# Side-chain replacements in a nanobody against a Bacteroidota nuclear pore complex subunit

The target was a protein from Bacteroidota annotated as a nuclear pore complex subunit, or possibly one domain of it.

Target sequence: MKEFTLNRDKTTPMVSFDPLKGLLEIKGSSIPEDSHKFYQPLLSWVEEYIALFPPSITINLQFDYLNTSSSKWILKILQMLATYHHNKKCVKFNWYYDEQDIHDTGHYYQSLLDVEFNFIEYR

Starting nanobody, numbered sequentially along the chain: QVQLQESGGGLVMTGGSLRLSCAVSGRTISSLSTAWFRQAPGKEREFVSGMVGRNGNTYSADSVKDRFTISRDKTKNTVYLQMNSLKPEDTAVYYCAALLQEYDEEYGYYYVSIYWGQGTQVTVSS

This is the structural model for those sequences.
Amino acid sequence: MKEFTLNRDKTTPMVSFDPLKGLLEIKGSSIPEDSHKFYQPLLSWVEEYIALFPPSITINLQFDYLNTSSSKWILKILQMLATYHHNKKCVKFNWYYDEQDIHDTGHYYQSLLDVEFNFIEYR
Amino acid sequence: QVQLQESGGGLVMTGGSLRLSCAVSGRTISSLSTAWFRQAPGKEREFVSGMVGRNGNTYSADSVKDRFTISRDKTKNTVYLQMNSLKPEDTAVYYCAALLQEYDEEYGYYYVSIYWGQGTQVTVSS
Repeated sequence: MKEFTLNRDKTTPMVSFDPLKGLLEIKGSSIPEDSHKFYQPLLSWVEEYIALFPPSITINLQFDYLNTSSSKWILKILQMLATYHHNKKCVKFNWYYDEQDIHDTGHYYQSLLDVEFNFIEYR
Repeated sequence: QVQLQESGGGLVMTGGSLRLSCAVSGRTISSLSTAWFRQAPGKEREFVSGMVGRNGNTYSADSVKDRFTISRDKTKNTVYLQMNSLKPEDTAVYYCAALLQEYDEEYGYYYVSIYWGQGTQVTVSS
């Protein structure tokens, strides 16, 4: 399975999904004009990846800003990983934050998904 | 509940061929991602070949990618592993696995469930 990479842009985050390392990263600001167009490939990649029964996954999320439509897409991706985790106990969720609003969003996701996030303050 | 039953294992000579079957009940295989794993004595279970349910894409381990082919028959609700050019190192118990991914509109969640068969023995003699 091929890795998936996107460079950071003005309105979209950097994406780096490495299937060999089991390392999934999304970093930056997310305010895409068309959130479906941006996120559907990411969701499809993750869906395909977990169908290979990966033994471990680490997901690193570091948002500068996350608009409402993007937050719904991130929730879809995290829900898929969380339910896979409940079956195999093999996913690490790392939530990076430098301000309270982002920290609060991570805690909201953790509560909804019933998984443990590792919260990492930076700067 | 999804149930998986493997069959088609047995004894085969080096260079021979064998087709494994995995009969699926409880759900249609078009809604499932499926895979074959194997476990040789004293070794960890390893991925052999898989098929993504949504798009039918297939993936195989490098050690088998030119010799083994995963397929499915939706009318029989069955997944197959065609094994060609068999080698003694292919000797193992072969397991069928299924992964169900559903979106629950009521709660807004994706559910992932994993199901395993009980295995079928493949023995390759020289």

All structures and binding effects described here came from computation, and none was measured.

## Tyrosine in place of Ser33 and tryptophan in place of Val112

After the nanobody received tyrosine in place of Ser33 (CDR1) and tryptophan in place of Val112 (CDR3), it showed a large predicted loss in affinity relative to the parent sequence. Ser33 had rested against target Ala51, while Val112 had touched target Thr83 and Tyr84 and formed backbone hydrogen bonds to Thr83 and Asn87. No reliable complex emerged for the variant. Either larger ring might have crowded the interface, and neither replacement was kept.

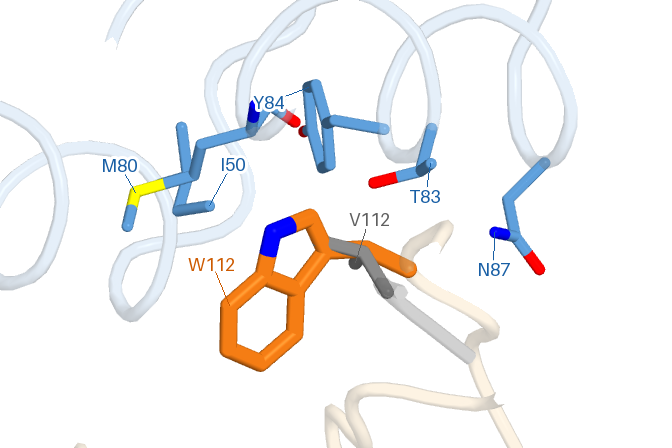
Tryptophan in place of Val112, overlaid on the parent's pose near target Thr83, Tyr84 and Asn87, with the old side chain gray, the new one orange and target residues blue. These views use one predicted model apiece and draw its polar contacts as dashes; some don't hold up in repeat predictions, and the text doesn't count them.

## Methionine in place of Tyr111

The design with methionine in place of Tyr111 was expected to bind on par with the parent sequence. This CDR3 tyrosine had lain against target Thr83, which methionine only grazed. The ring's contact thus seemed to contribute little, and the parent was retained.

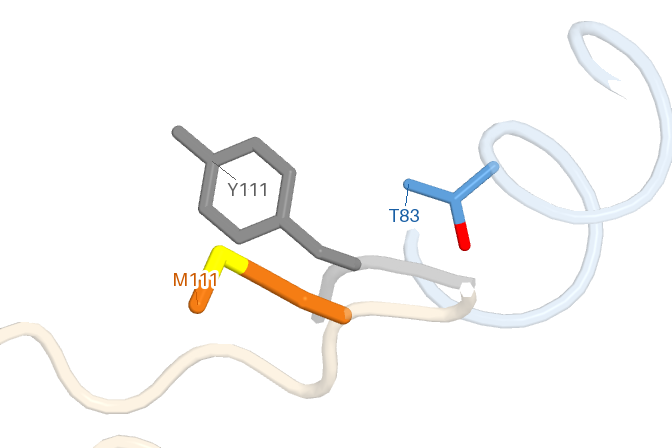
Methionine in place of Tyr111, beside target Thr83.

## Glutamate in place of Tyr110

For glutamate in place of Tyr110, the predicted effect on binding was strongly unfavorable. The CDR3 tyrosine had covered target Leu43, Gln79 and Met80, whereas the discarded variant could not be placed with confidence. A carboxylate probably suited this partly nonpolar patch poorly, especially with target Glu47 nearby.

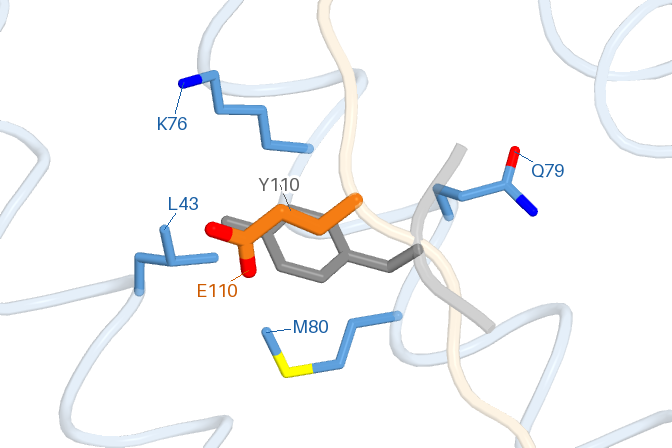
Glutamate in place of Tyr110, with target Leu43, Lys76, Gln79 and Met80.

## Valine in place of Ile29 and phenylalanine in place of Tyr109

With valine in place of Ile29 and phenylalanine in place of Tyr109, the nanobody showed a computed gain in affinity over the parent sequence. Position 29, in CDR1, made no lasting target contact in either form, and in CDR3 the phenylalanine touched target Gln79 more lightly than tyrosine had. Elsewhere, binder Asn55 gained a hydrogen bond to target Glu48, and binder Ile114 lost its backbone bond to target Asn87. These shifts did not clearly explain the gain or assign it to either replacement. Both were carried forward.

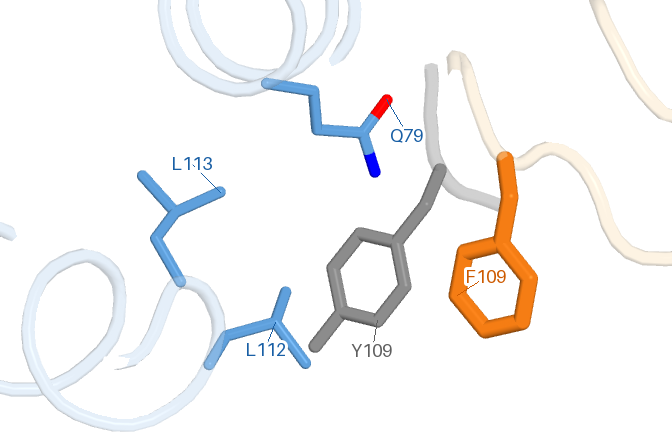
Phenylalanine in place of Tyr109, near target Gln79, Leu112 and Leu113.

## Methionine in place of Tyr59 and of Phe109

The variant with methionine in place of both Tyr59 and Phe109 was predicted to bind more weakly than the parent sequence. In CDR2, Met59 preserved the tyrosine's contacts with target Met1 and Leu52 but gave up its packing and hydrogen bond with Glu48. Met109 met target Gln79 more fully than phenylalanine had. The missing hydroxyl may have mattered, although the pair, which was dropped, could not establish this.

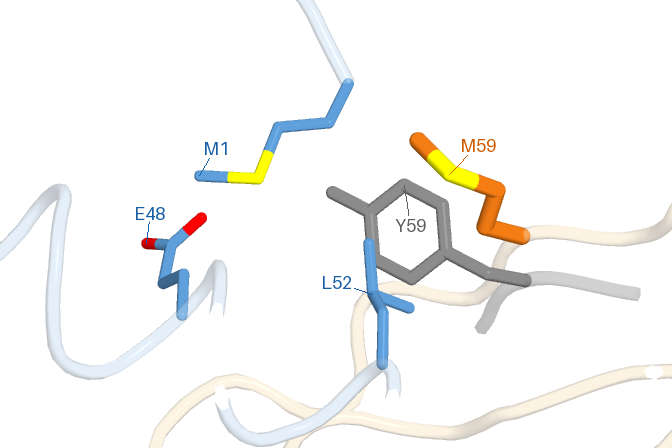
Methionine in place of Tyr59, with target Met1, Glu48 and Leu52.

## Tyrosine in place of Ala97

The computed verdict on tyrosine in place of Ala97 was strongly unfavorable. The alanine, at the base of CDR3, had touched Phe53 in a target loop, and the variant yielded no credible binding arrangement. Binder Ala35, Phe37, Leu99 and Ile114 also surrounded that phenylalanine in the starting complex, so a tyrosine probably filled the space it needed. Alanine stayed.

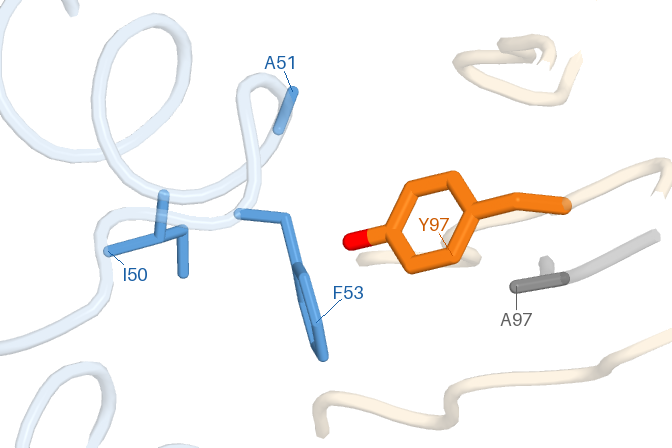
Tyrosine in place of Ala97, near target Ile50, Ala51 and Phe53.

## Valine in place of Ala35 and tyrosine in place of Asn57

After the introduction of valine in place of Ala35 and tyrosine in place of Asn57, modelled affinity fell far below that of the parent sequence. Ala35 in CDR1 had adjoined target Phe53, and Asn57 in CDR2 had hydrogen-bonded to target Glu48. The variant had no dependable pose and was set aside. Crowding of Phe53, loss of the polar contact, or both could have been responsible.

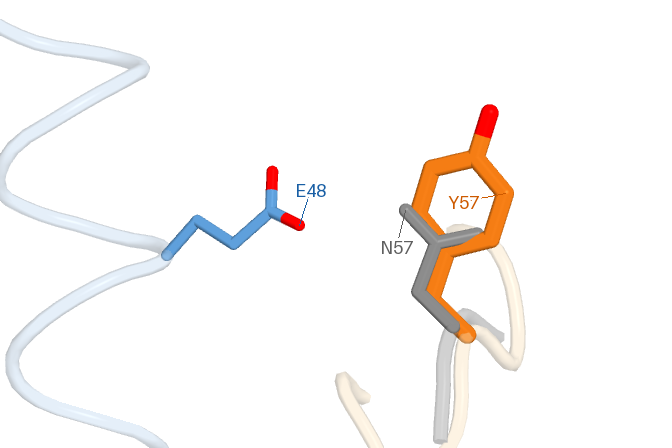
Tyrosine in place of Asn57, overlaid on the parent's pose beside target Glu48.

## Serine in place of Val52

The design with serine in place of Val52 was expected to bind less well than the parent sequence. The CDR2 valine had leaned on target Glu48, but the smaller serine made no persistent contact. Binder Asn55, Tyr59 and Tyr110 also lost interactions with target Glu48, Met1 and Gln79, respectively, although binder Ile114 regained its backbone bond to target Asn87. Some bulk here apparently helped seat the nanobody, and valine was retained.

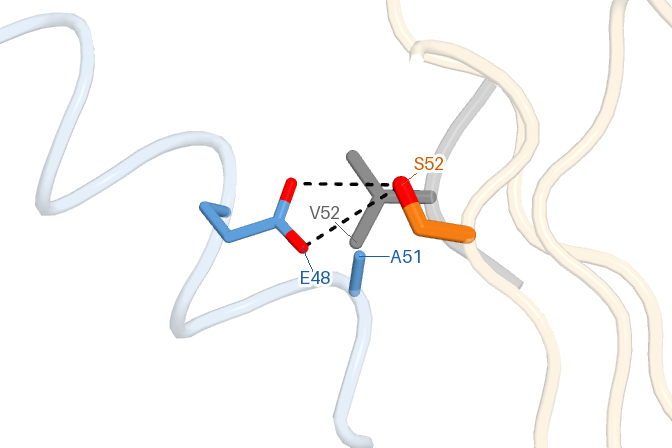
Serine in place of Val52, near target Glu48 and Ala51.

## Lysine in place of Tyr110 and serine in place of Ile114

For lysine in place of Tyr110 together with serine in place of Ile114, the binding prediction was strongly unfavorable. In the parent sequence, Tyr110 had contacted target Leu43 and Met80, hydrogen-bonded to Glu47 and formed a backbone bond to Gln79. Ile114, late in CDR3, had nestled against target Phe53, Tyr84 and Asn87. No trustworthy complex was obtained, plausibly because nonpolar surface was removed at both sites. Neither replacement was adopted.

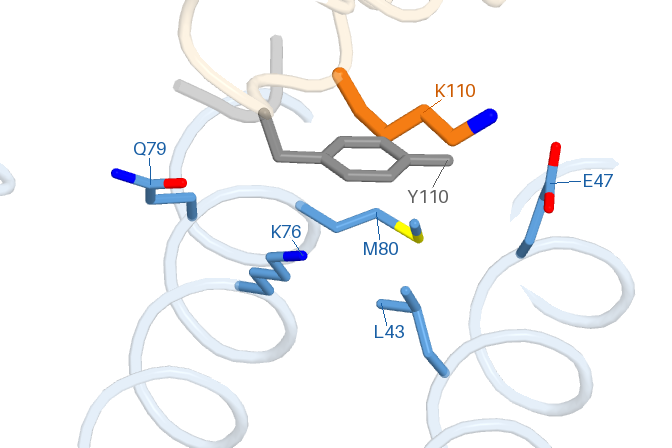
Lysine in place of Tyr110, with target Leu43, Glu47, Gln79 and Met80.

## Histidine in place of Val52

With histidine in place of Val52, the nanobody showed predicted parity in affinity with the parent sequence. Histidine maintained the contact with target Glu48 and also reached Ala51, while binder Val112 lost contact with target Met80. Alongside the serine result, this suggested that filling the space mattered more than being strictly nonpolar. The parent was unchanged.

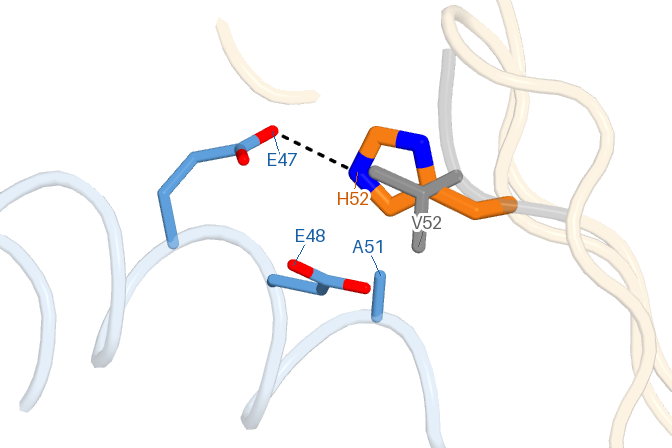
Histidine in place of Val52, with target Glu47, Glu48 and Ala51.

## Phenylalanine in place of Ile114

The variant with phenylalanine in place of Ile114 was computed to bind far more weakly than the parent sequence. The ring kept the contacts with target Phe53, Tyr84 and Asn87 and added Lys88. However, binder Val112 lost its backbone bond to target Thr83 and its contact with Met80, and binder Asn55 lost its bond to target Glu48. The larger side chain may have displaced the neighboring backbone, and it was not kept.

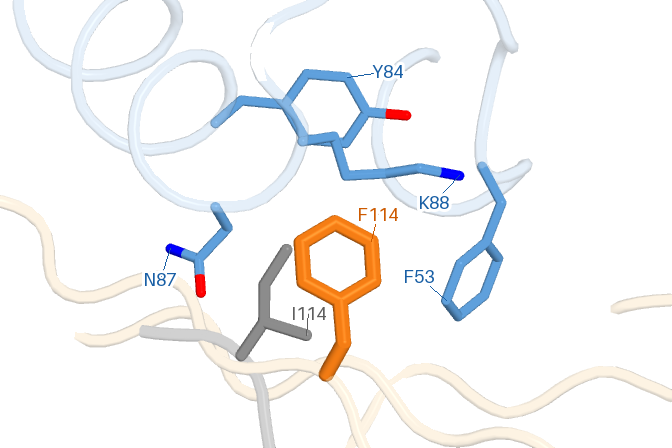
Phenylalanine in place of Ile114, among target Phe53, Tyr84, Asn87 and Lys88.

## Lysine in place of Tyr111

The modelled verdict on lysine in place of Tyr111 was neutral. Like methionine, lysine merely brushed target Thr83, again suggesting a tolerant position. The contacts of binder Asn55 with target Glu48 and binder Val112 with target Met80 disappeared without evident cost, so neither seemed essential. The replacement was not carried forward.

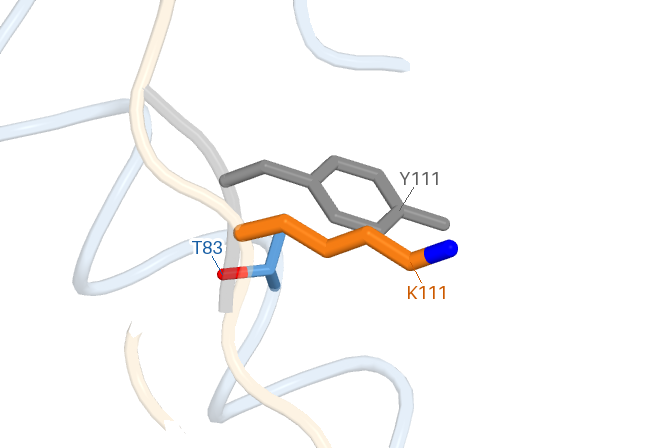
Lysine in place of Tyr111, beside target Thr83.

## Isoleucine in place of Tyr107

After the introduction of isoleucine in place of Tyr107, the nanobody showed a large predicted gain in affinity over the parent sequence. Neither side chain at this CDR3 position engaged the target consistently. Its neighbors changed, however: binder Gly108 formed a backbone hydrogen bond to target Gln79, Phe109 reached target Thr83, and Tyr110 settled against target Glu47. The benefit was therefore probably indirect, arising from the conformation of the loop. This design became the parent.

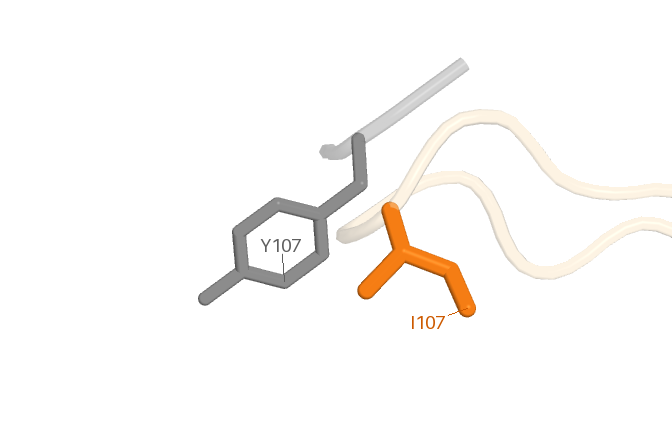
Isoleucine in place of Tyr107, with no target residue close enough to be drawn.

## Tryptophan in place of Tyr59 and glutamine in place of Ser113

The design with tryptophan in place of Tyr59 and glutamine in place of Ser113 was expected to bind about as well as the parent sequence. Trp59 kept target Leu52 and reached Phe53 but relinquished Met1 and the hydrogen bond to Glu48. In CDR3, Gln113 hydrogen-bonded to target Asn87, which serine had scarcely touched. Binder Val52 lost contact with target Glu48 and Ala51, and binder Arg54 lost its salt bridge to target Glu47. Gains and losses may have cancelled, and the parent stood.

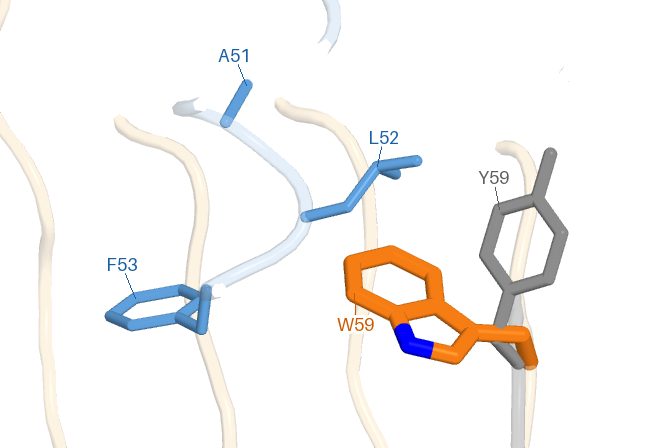
Tryptophan in place of Tyr59, with the parent overlaid on the new pose near target Ala51, Leu52 and Phe53.

## Arginine in place of Ile114

For arginine in place of Ile114, the computed effect on binding was strongly unfavorable. Isoleucine had fitted among target Phe53, Tyr84, Asn87 and Lys88, with a backbone bond to Asn87, whereas the variant found no convincing pose. A long cation presumably fitted poorly between aromatic rings and a lysine. Together with the phenylalanine result, this pointed to a need for a compact aliphatic residue, and isoleucine remained.

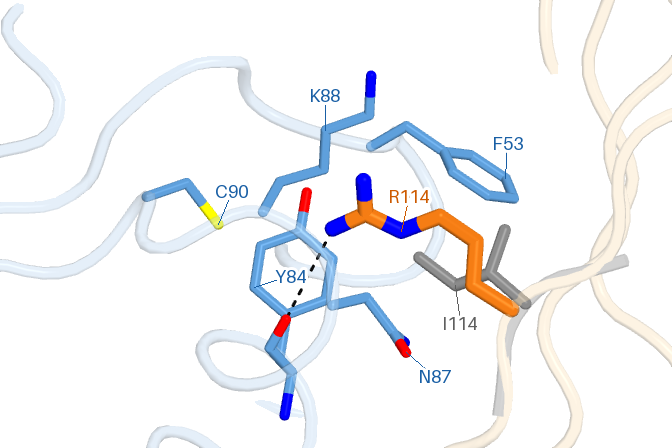
Arginine in place of Ile114, among target Phe53, Tyr84, Asn87 and Lys88.

## Leucine in place of Gln101

With leucine in place of Gln101, predicted affinity rose above that of the parent sequence. The CDR3 glutamine had touched target Glu47 and Ile50 and hydrogen-bonded to the Glu47 backbone, while leucine retained only the packing against Glu47. Binder Arg54 gained packing against Glu47 too, and binder Phe109 shifted from target Thr83 to Leu112. Binder Tyr103 and Gly108 lost their interactions with target Lys76 and Gln79, respectively. The contacts did not readily explain the gain, although leucine may have been cheaper to bury than an amide. It was carried forward.

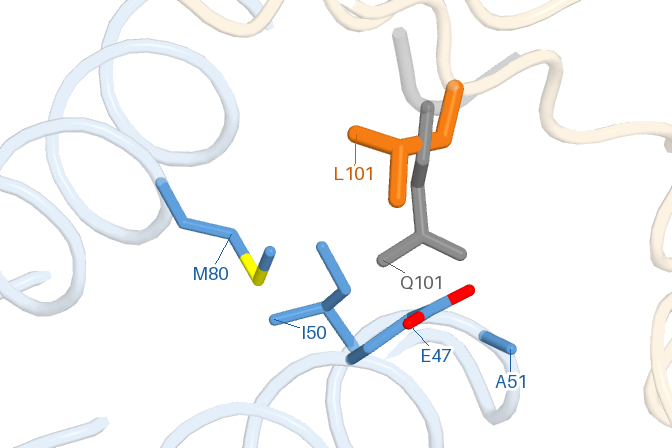
Leucine in place of Gln101, near target Glu47, Ile50, Ala51 and Met80.

## Arginine in place of Tyr110

The variant with arginine in place of Tyr110 was predicted to bind more weakly than the parent sequence. Arginine formed a salt bridge with target Glu47 but surrendered the contact with Met80 and the backbone bond to Gln79. Binder Ile114 gained contact with target Tyr84, while binder Val52 and Arg54 lost packing against target Ala51 and Glu47, respectively. The ion pair apparently could not make up for the ring, and tyrosine was retained.

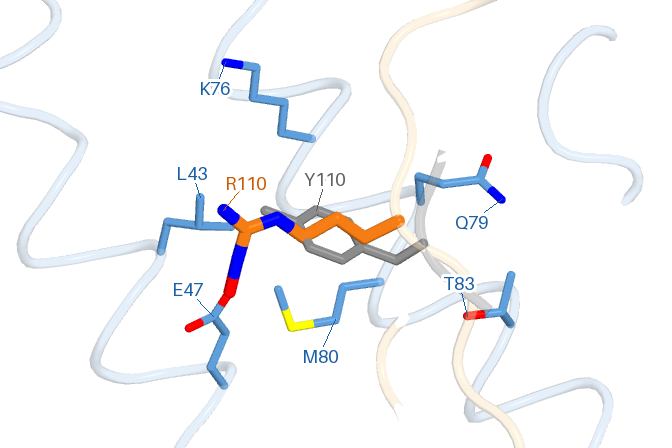
Arginine in place of Tyr110, with target Leu43, Glu47, Gln79 and Met80.

## Phenylalanine in place of Asn57 and tryptophan in place of Tyr59

The modelled verdict on phenylalanine in place of Asn57 with tryptophan in place of Tyr59 was unfavorable. Both original residues had hydrogen-bonded to target Glu48. Phe57 made no stable contact, Trp59 touched only target Met1 and Leu52, and binder Arg54 lost packing against target Glu47. Since Trp59 had been tolerated alongside Gln113, the removal of both donors was a plausible cause, though unproven. The pair was not kept.

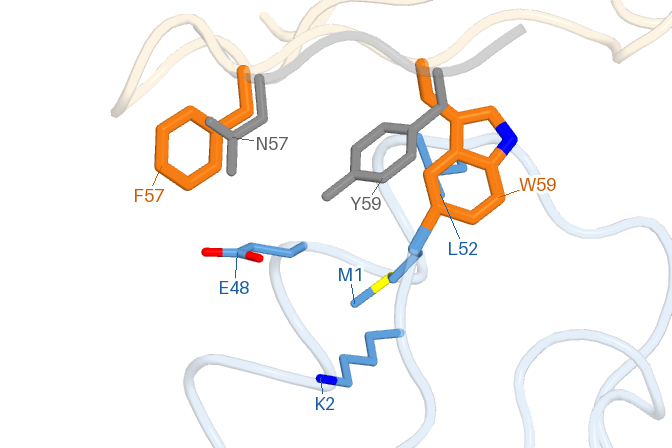
Phenylalanine in place of Asn57 and tryptophan in place of Tyr59, near target Met1, Glu48 and Leu52.

## The final design and the target's preferences

The best design carried valine in place of Ile29, leucine in place of Gln101, isoleucine in place of Tyr107 and phenylalanine in place of Tyr109. It was predicted to bind far better than the starting nanobody, through a confidently modelled interface.

Final sequence: QVQLQESGGGLVMTGGSLRLSCAVSGRTVSSLSTAWFRQAPGKEREFVSGMVGRNGNTYSADSVKDRFTISRDKTKNTVYLQMNSLKPEDTAVYYCAALLLEYDEEIGFYYVSIYWGQGTQVTVSS

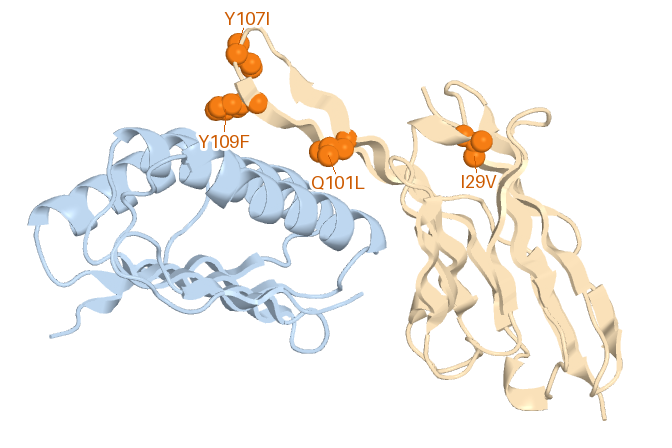
The whole final complex, with the target pale blue, the binder pale orange and the side chains that differ from the start as orange spheres.

The predictions favored a close nonpolar fit around target Phe53, supplied by binder Ala35, Phe37, Ala97, Leu99 and Ile114, with position 97 small and position 114 compact and aliphatic. Against the target's helical surface, they favored Tyr110 over Met80 and a CDR3 backbone able to hydrogen-bond to Thr83 and Asn87 through Val112. Near target Glu47 and Glu48, the preferred design kept binder Arg54 for a salt bridge, Asn57 and Tyr59 as hydrogen-bond donors, and a residue larger than serine at position 52. Leucine was preferred to glutamine at binder position 101, and isoleucine to tyrosine at 107 despite its lack of steady target contact, while position 111 was permissive.

The predictions argued against bulky residues at binder positions 97 and 114, charged residues at 110, and stripping CDR2 of its donors to target Glu48. An added contact or salt bridge offered no predicted benefit when it came at the expense of the surrounding fit.